The starting design is a nanobody directed at a bacterial HTH-like domain-containing protein, where it sits on a largely helical surface. All structures and binding outcomes here are computed, and none has been measured in an experiment.

Target sequence: MNIESASKLLATMYKNAPTGKKVVAIHLFGIKYADEIRNMSTKDITIGAQLPESYKTEINKGINLADYVSVTKDI

Starting nanobody: QVQLVESGGGLVQAGGSLRLSCAASERIPSNAWMGWFRQAPGKEREFVAAILLFSGSTDYADSVKGRFTISRDNNKNTISLQMNSLKPEDTAVYYCAARRFDYDSDDLDFKYHWGQGTQVTVSS

The two are predicted to dock like this:
């Protein structure tokens, strides 16, 4: 996975998430793809997904959570 | 509505080089990925390269990696594609594109703005 495709995947997960679960979708993105995106710019992923830059923090939280949790159900 | 205009296509021998340019009629937001797609006769349009206007981060199809270089000039609302070591299989119409996401519409179609295309022909 490259950085443009990471932005597209984030945007897709965010768009398809139910209302009230938009930020959950960002956390699940970070958890599920942590190993692939850990060395990428989460700022550029977020901006390229055309989401508020502050949402990079939610991706980083997901990446950190991946050390302790796994995704049991897709959103 | 933004319009994209490609230039720089032409006929070149294998091993040669071309530089494509794409000019936007108005400023593209910096949070856009802009890029190049190509379509050979009888084939589907395929991804070639993209650049994030904000940071200059790039992405390439495996088939062009190391041979093609995408660049931007945000002051001129342009992107360029430097194509080196051209092969006959690079022969196609090359399209400039800008990608948008719309999160606020019930019609959540992700859309590209497309140029009209410029022909690149690589002779053996």
């Amino acid at each position: 996975m490259n950085i443009e495709s990471a932005s597209k995947l984030l945007a897709t997960m965010y768009k398809n998430a139910p209302t009230g679960k938009k930020v959950v979708a960002i956390h699940l993105f970070g958890i599920k793809y942590a190993d692939e995106i850990r060395n990428m710019s989460t700022k550029d992923i977020t901006i390229g997904a055309q989401l508020p830059e502050s949402y990079k923090t939610e991706i980083n939280k997901g990446i950190n959570l991946a050390d302790y949790v796994s995704v049991t159900k897709d959103i | 509505q933004v319009q994209l205009v490609e230039s720089g296509g032409g006929l070149v021998q294998a091993g040669g080089s071309l530089r494509l340019s794409c000019a936007a009629s108005e400023r593209i937001p910096s949070n856009a990925w802009m890029g190049w797609f190509r379509q050979a006769p009888g084939k589907e349009r395929e991804f070639v390269a993209a650049i994030l206007l904000f940071s200059g981060s790039t992405d390439y199809a495996d088939s062009v990696k190391g041979r093609f270089t995408i660049s931007r000039d945000n002051n001129k609302n342009t992107i360029s594609l430097q194509m080196n070591s051209l092969k006959p299989e690079d022969t196609a119409v090359y399209y400039c594109a800008a990608r948008r996401f719309d999160y606020d519409s019930d019609d959540l179609d992700f859309k590209y703005h497309w140029g009209q295309g410029t022909q690149v022909t690589v002779s053996s």

Residues are numbered sequentially along each chain, without an antibody numbering scheme. The binder's CDR1 rests against the target's I3, E4, S7, I47, G48 and Q50. CDR2 meets target N2, E4, K43, D44 and I47, while CDR3 reaches along the target helix from E4 to K15 and across to A49, Q50 and L51. Each variant makes one replacement in the best design so far and is compared with that design.

## Variant 1: W33F

Is W33F, in CDR1, predicted to improve on the starting design?

Result: Yes, an improvement, and it is carried forward. Phenylalanine keeps tryptophan's contacts with target I3, E4 and G48 but gives up S7. Binder F101 now reaches target S7 and G48, so the smaller ring may let neighboring loops settle closer.

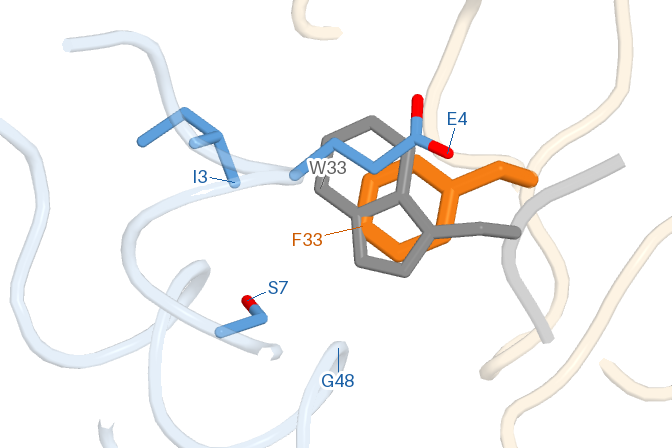
W33F beside target I3, E4, S7 and G48, with the old side chain gray, the new one orange and target residues blue. Each close-up shows one of several predicted models, with close polar atoms joined by dashes; the text counts only contacts that most of the models share.

## Variant 2: Y103I

Is there any predicted binding benefit from Y103I, in CDR3?

Result: None, it is a liability. Isoleucine still touches target A11 and Q50, but no longer lies against K15 or hydrogen-bonds to the A49 backbone. Tyrosine's reach and hydroxyl probably both help span this site.

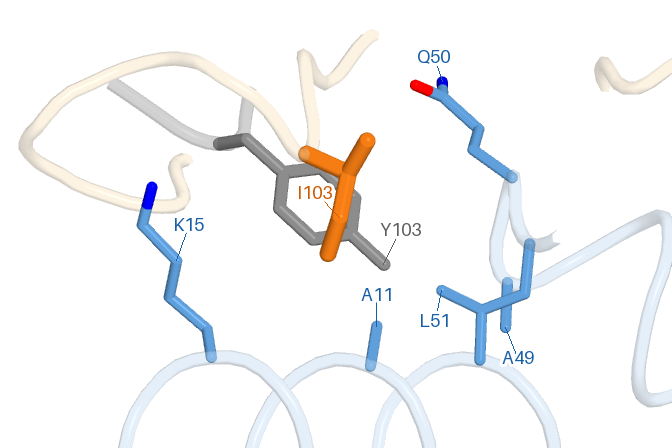
Y103I near target A11, K15, A49, Q50 and L51.

## Variant 3: S55Y

Does the binder bind better in the model with S55Y, in CDR2?

Result: No, far worse. Serine hydrogen-bonds to target D44, whereas the tyrosine variant cannot be placed reliably on the target. A bulky ring may not fit where a small hydroxyl does.

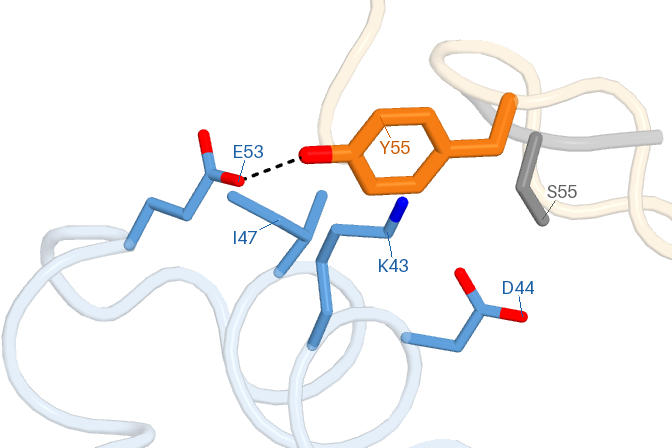
S55Y near target K43, D44, I47 and E53.

## Variant 4: R99Y

If you tried R99Y in CDR3, what binding outcome would you anticipate?

Result: A predicted improvement, which joins W33F. Arginine's salt bridge to target E4 gives way to a hydrogen bond and close packing with the same residue. Covering this glutamate may be worth more than pairing with its charge.

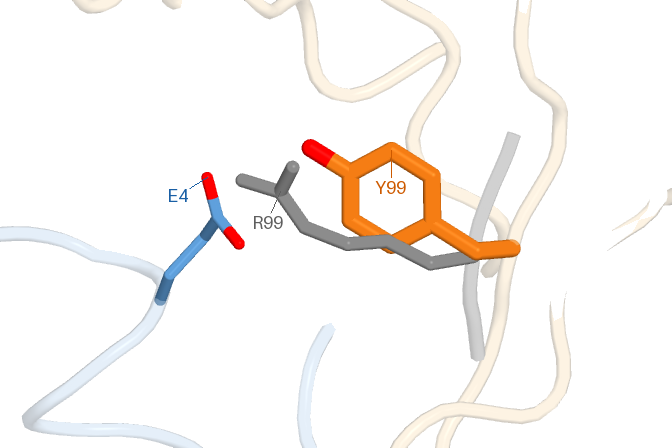
R99Y beside target E4.

## Variant 5: Y99N

Is Y99N predicted to improve on the best design so far?

Result: No, a large step backward. Asparagine still hydrogen-bonds to target E4 but lacks the ring's snug contact, and binder F110 also loses E4. The hydrogen bond alone appears insufficient.

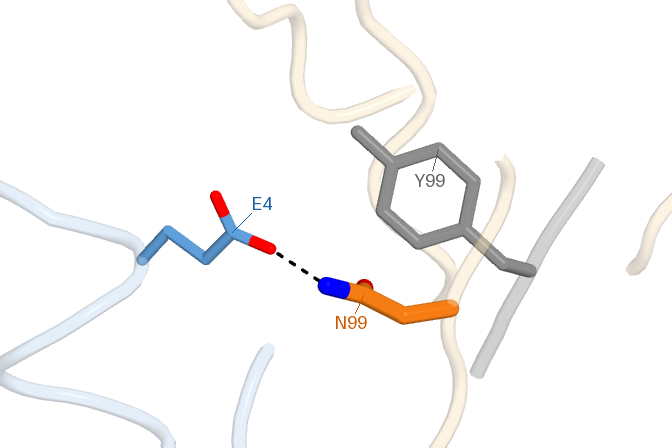
Y99N beside target E4.

## Variant 6: L52F

Would you expect a binding benefit from L52F, in CDR2?

Result: Yes, a large predicted benefit, and it is kept alongside W33F and R99Y. Leucine leans only on target D44, while phenylalanine also reaches I3, I47 and G48. The ring seems to fill a mostly nonpolar patch, outweighing the lost hydrogen bond between binder S57 and target D44.

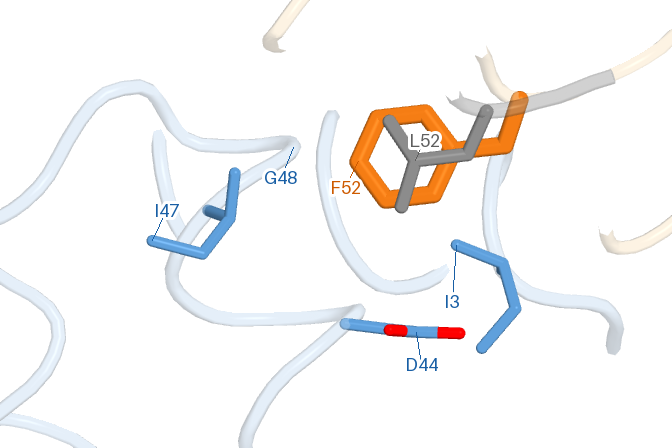
L52F among target I3, D44, I47 and G48.

## Variant 7: F33Y

Does F33Y give better predicted binding?

Result: No, far worse. Tyrosine retains target E4 but loses I3 and G48. Its added hydroxyl is probably hard to accommodate in this nonpolar spot, shifting the ring away.

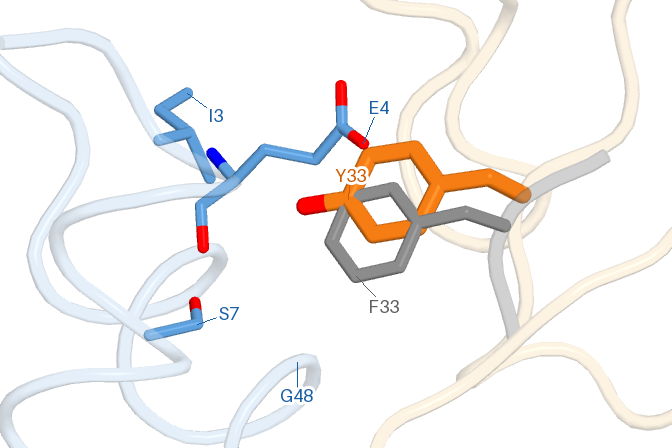
F33Y near target I3, E4, S7 and G48.

## Variant 8: D109Q

What would you anticipate for binding with D109Q, in CDR3?

Result: Essentially no predicted change, so D109 stays. Aspartate nestles against target K8 and forms a salt bridge, which glutamine exchanges for a hydrogen bond. A neutral polar partner appears to serve this lysine about as well.

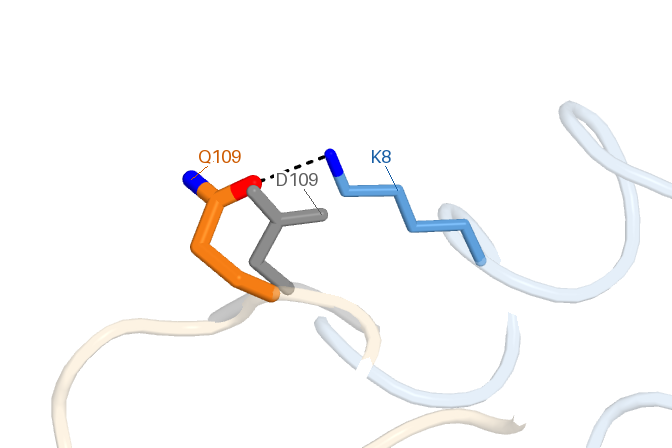
D109Q beside target K8.

## Variant 9: L108V

Is L108V, in CDR3, predicted to be an improvement?

Result: No, a step backward. Leucine spans target T12, K15 and N16, while valine touches only T12. The shorter side chain probably leaves too much of this helix face uncovered.

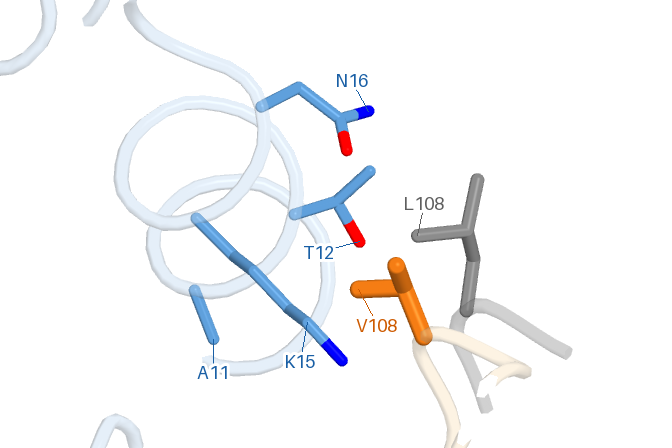
L108V near target A11, T12, K15 and N16.

## Variant 10: Y99D

Does the model show any binding benefit from Y99D?

Result: None, it is a serious liability. Aspartate gains a salt bridge to target K8, but gives up tyrosine's packing and hydrogen bond with E4 and puts a negative charge beside that glutamate. Repulsion and the missing ring plausibly outweigh the gain.

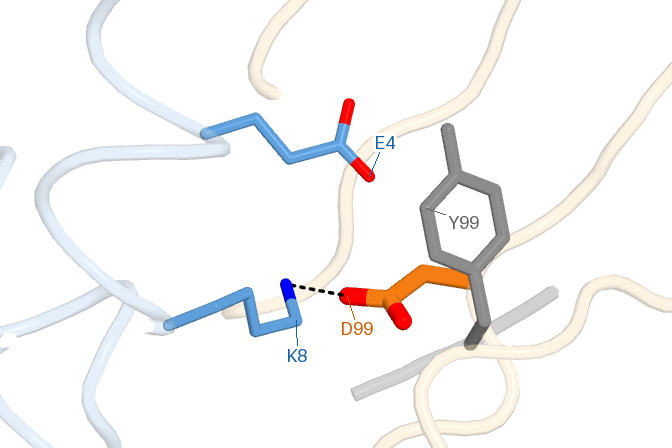
Y99D near target E4 and K8.

## Variant 11: S57R

Is the binder expected to bind better with S57R, in CDR2?

Result: No, far worse. Serine only grazes target I3 and D44, and arginine adds a salt bridge to D44, while binder F101 loses target T12. These contacts do not explain so large a decline.

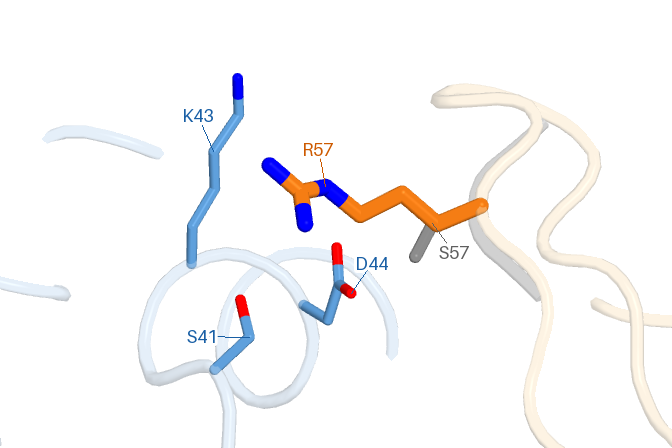
S57R near target S41, K43 and D44, with the old binder laid onto the new pose.

## Variant 12: S105F

If you tried S105F in CDR3, how would you expect binding to respond?

Result: A predicted decline. Both residues hydrogen-bond to target K15 through the backbone, and the ring adds no contact. Binder F33 loses target G48, and binder R100 and Y103 lose target Q50, hinting that the added bulk disturbs the wider fit.

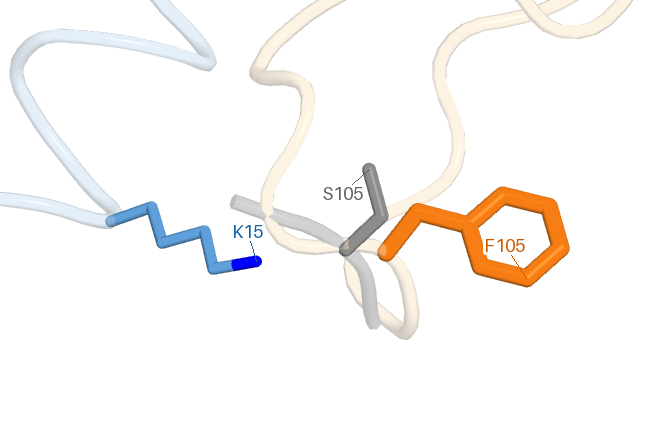
S105F beside target K15.

## Variant 13: Y99F

Is Y99F predicted to outdo the best design so far?

Result: No, they are roughly equal, and Y99 stays. Phenylalanine loses the hydrogen bond to target E4 and only brushes that residue. Since asparagine and aspartate fare much worse, aromatic bulk seems more important here than the hydroxyl, though the direct contacts do not show why.

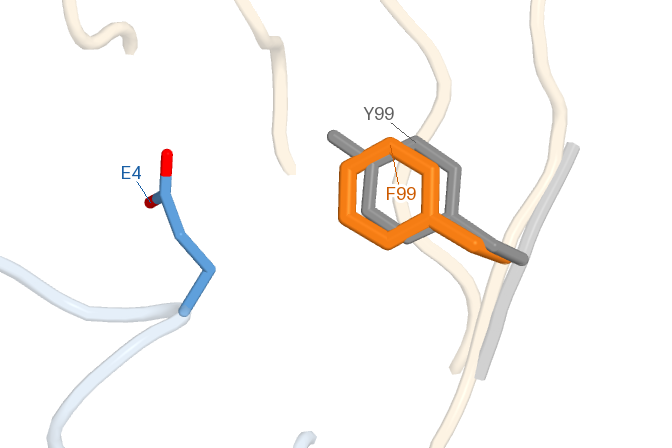
Y99F beside target E4.

## Variant 14: F110N

Any predicted binding benefit from F110N, in CDR3?

Result: None, it is a major liability. Phenylalanine lies against target E4 and K8, whereas asparagine hardly reaches K8. Binder F101 also loses target A11 and T12. The ring probably covers the carbon stretches of the charged side chains and helps support the loop.

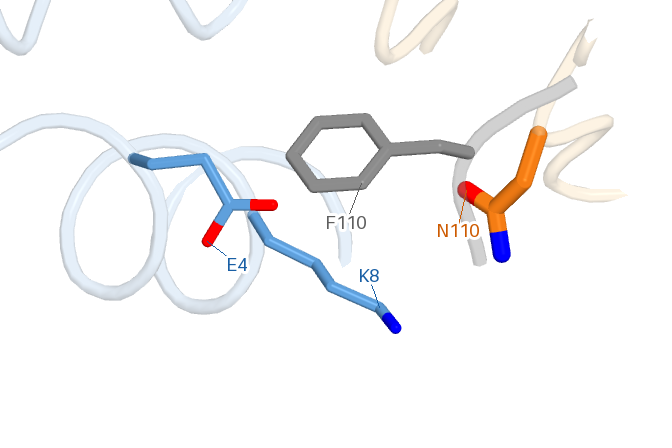
F110N near target E4 and K8.

## Variant 15: F33G

Does the binder bind better in the model with F33G?

Result: No, far worse. Phenylalanine's contacts with target I3, E4 and G48 vanish, and glycine makes no lasting ones. Taken with tryptophan and tyrosine, this suggests a space that needs filling and best suits a compact nonpolar ring.

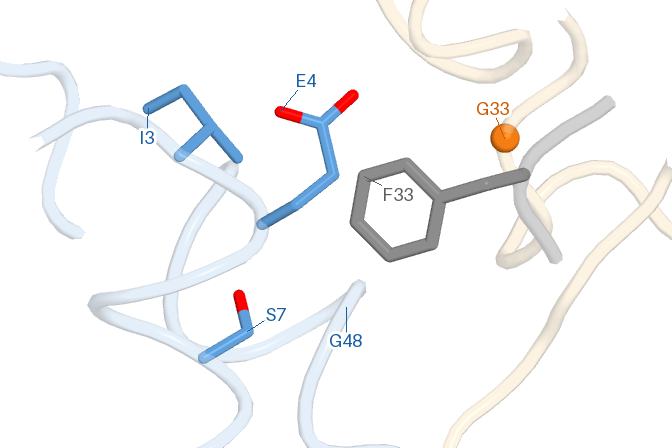
F33G near target I3, E4, S7 and G48.

## Variant 16: K111Y

What binding outcome would you anticipate from K111Y, in CDR3?

Result: Essentially no predicted change, so K111 stays. Neither side chain makes sustained contact with the target, which probably explains the tolerance.

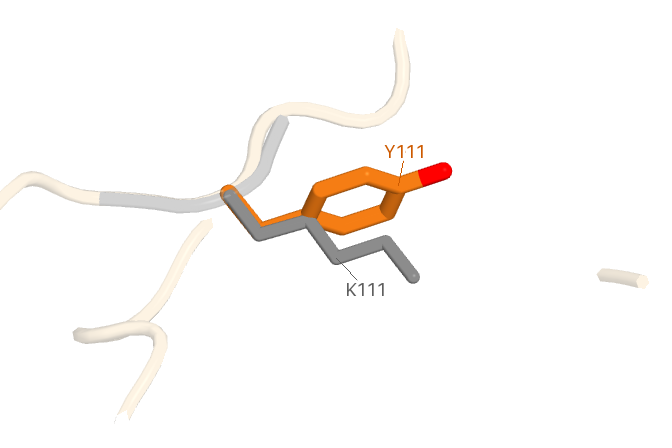
K111Y, with no target residue close enough to be drawn.

## Variant 17: N31V

Is N31V, in CDR1, predicted to be an improvement?

Result: No, a large step backward. Asparagine rests against target I47 and Q50, but with valine the model finds no dependable binding arrangement. A branched, nonpolar residue may suit the loop's shape or the neighboring glutamine poorly, though the cause is uncertain.

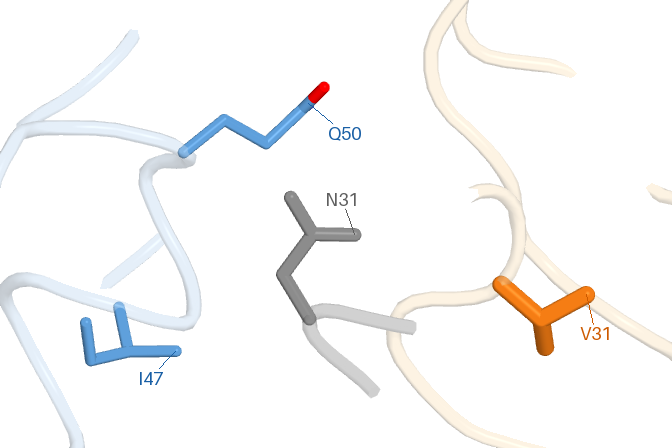
N31V near target I47 and Q50, with the variant laid onto the earlier design's pose.

## Variant 18: Y103I

With Y99 and F52 now in the binder, is there any predicted benefit from Y103I?

Result: None, and this time the penalty is large. Isoleucine again gives up the packing against target K15 and the hydrogen bond to the A49 backbone. Binder F33, R100 and F101 also shed contacts, suggesting that the tyrosine helps seat the wider interface.

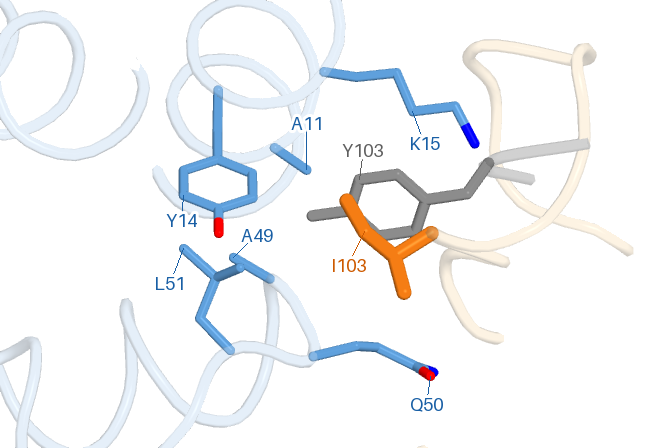
Y103I near target A11, Y14, K15, A49, Q50 and L51.

## Variant 19: D109M

Does D109M give better predicted binding?

Result: No, far worse. Aspartate's salt bridge and packing with target K8 disappear, and methionine finds no stable contact. Because glutamine is tolerated, the likely requirement is a polar group that can engage the lysine.

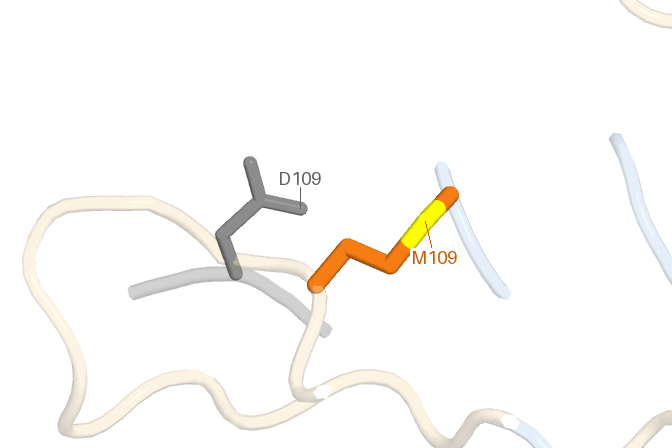
D109M, with the old binder laid onto the new pose and no target residue close enough to be drawn.

## The final design

The best design overall carries W33F, R99Y and L52F. It is predicted to bind far better than the starting nanobody, and its interface is modelled with confidence.

Final sequence: QVQLVESGGGLVQAGGSLRLSCAASERIPSNAFMGWFRQAPGKEREFVAAIFLFSGSTDYADSVKGRFTISRDNNKNTISLQMNSLKPEDTAVYYCAAYRFDYDSDDLDFKYHWGQGTQVTVSS

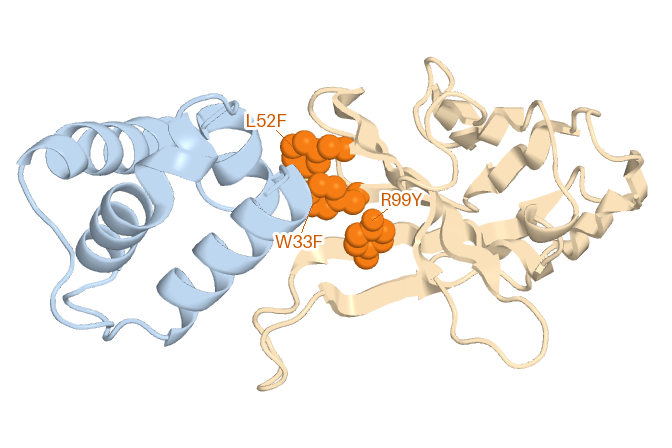
The final complex, with the target pale blue, the binder pale orange and side chains that differ from the start as orange spheres.

## What this target wants from a binder

The predictions favor well-fitted aromatic rings. Phenylalanines at binder positions 33 and 52 cover the target patch around I3, I47 and G48. Beside target E4, binder position 99 does best with tyrosine or phenylalanine, and position 110 favors phenylalanine over asparagine. Binder Y103 spans from target K15 to the A49 backbone, and binder L108 has the length to cover target T12, K15 and N16. Binder F54 and F101 also line the interface, although no variant tests them.

Among polar positions, the predictions favor keeping binder N31 by target Q50, binder S55 by target D44, and aspartate or glutamine at binder position 109 for target K8. They disfavor tyrosine or glycine at binder position 33, small polar residues at 99 and 110, shorter side chains at 103 and 108, methionine at 109, and bulky replacements for the serines at 55, 57 and 105. A new salt bridge does not by itself improve predicted binding here, and the gains come from rings that appear to match the space available.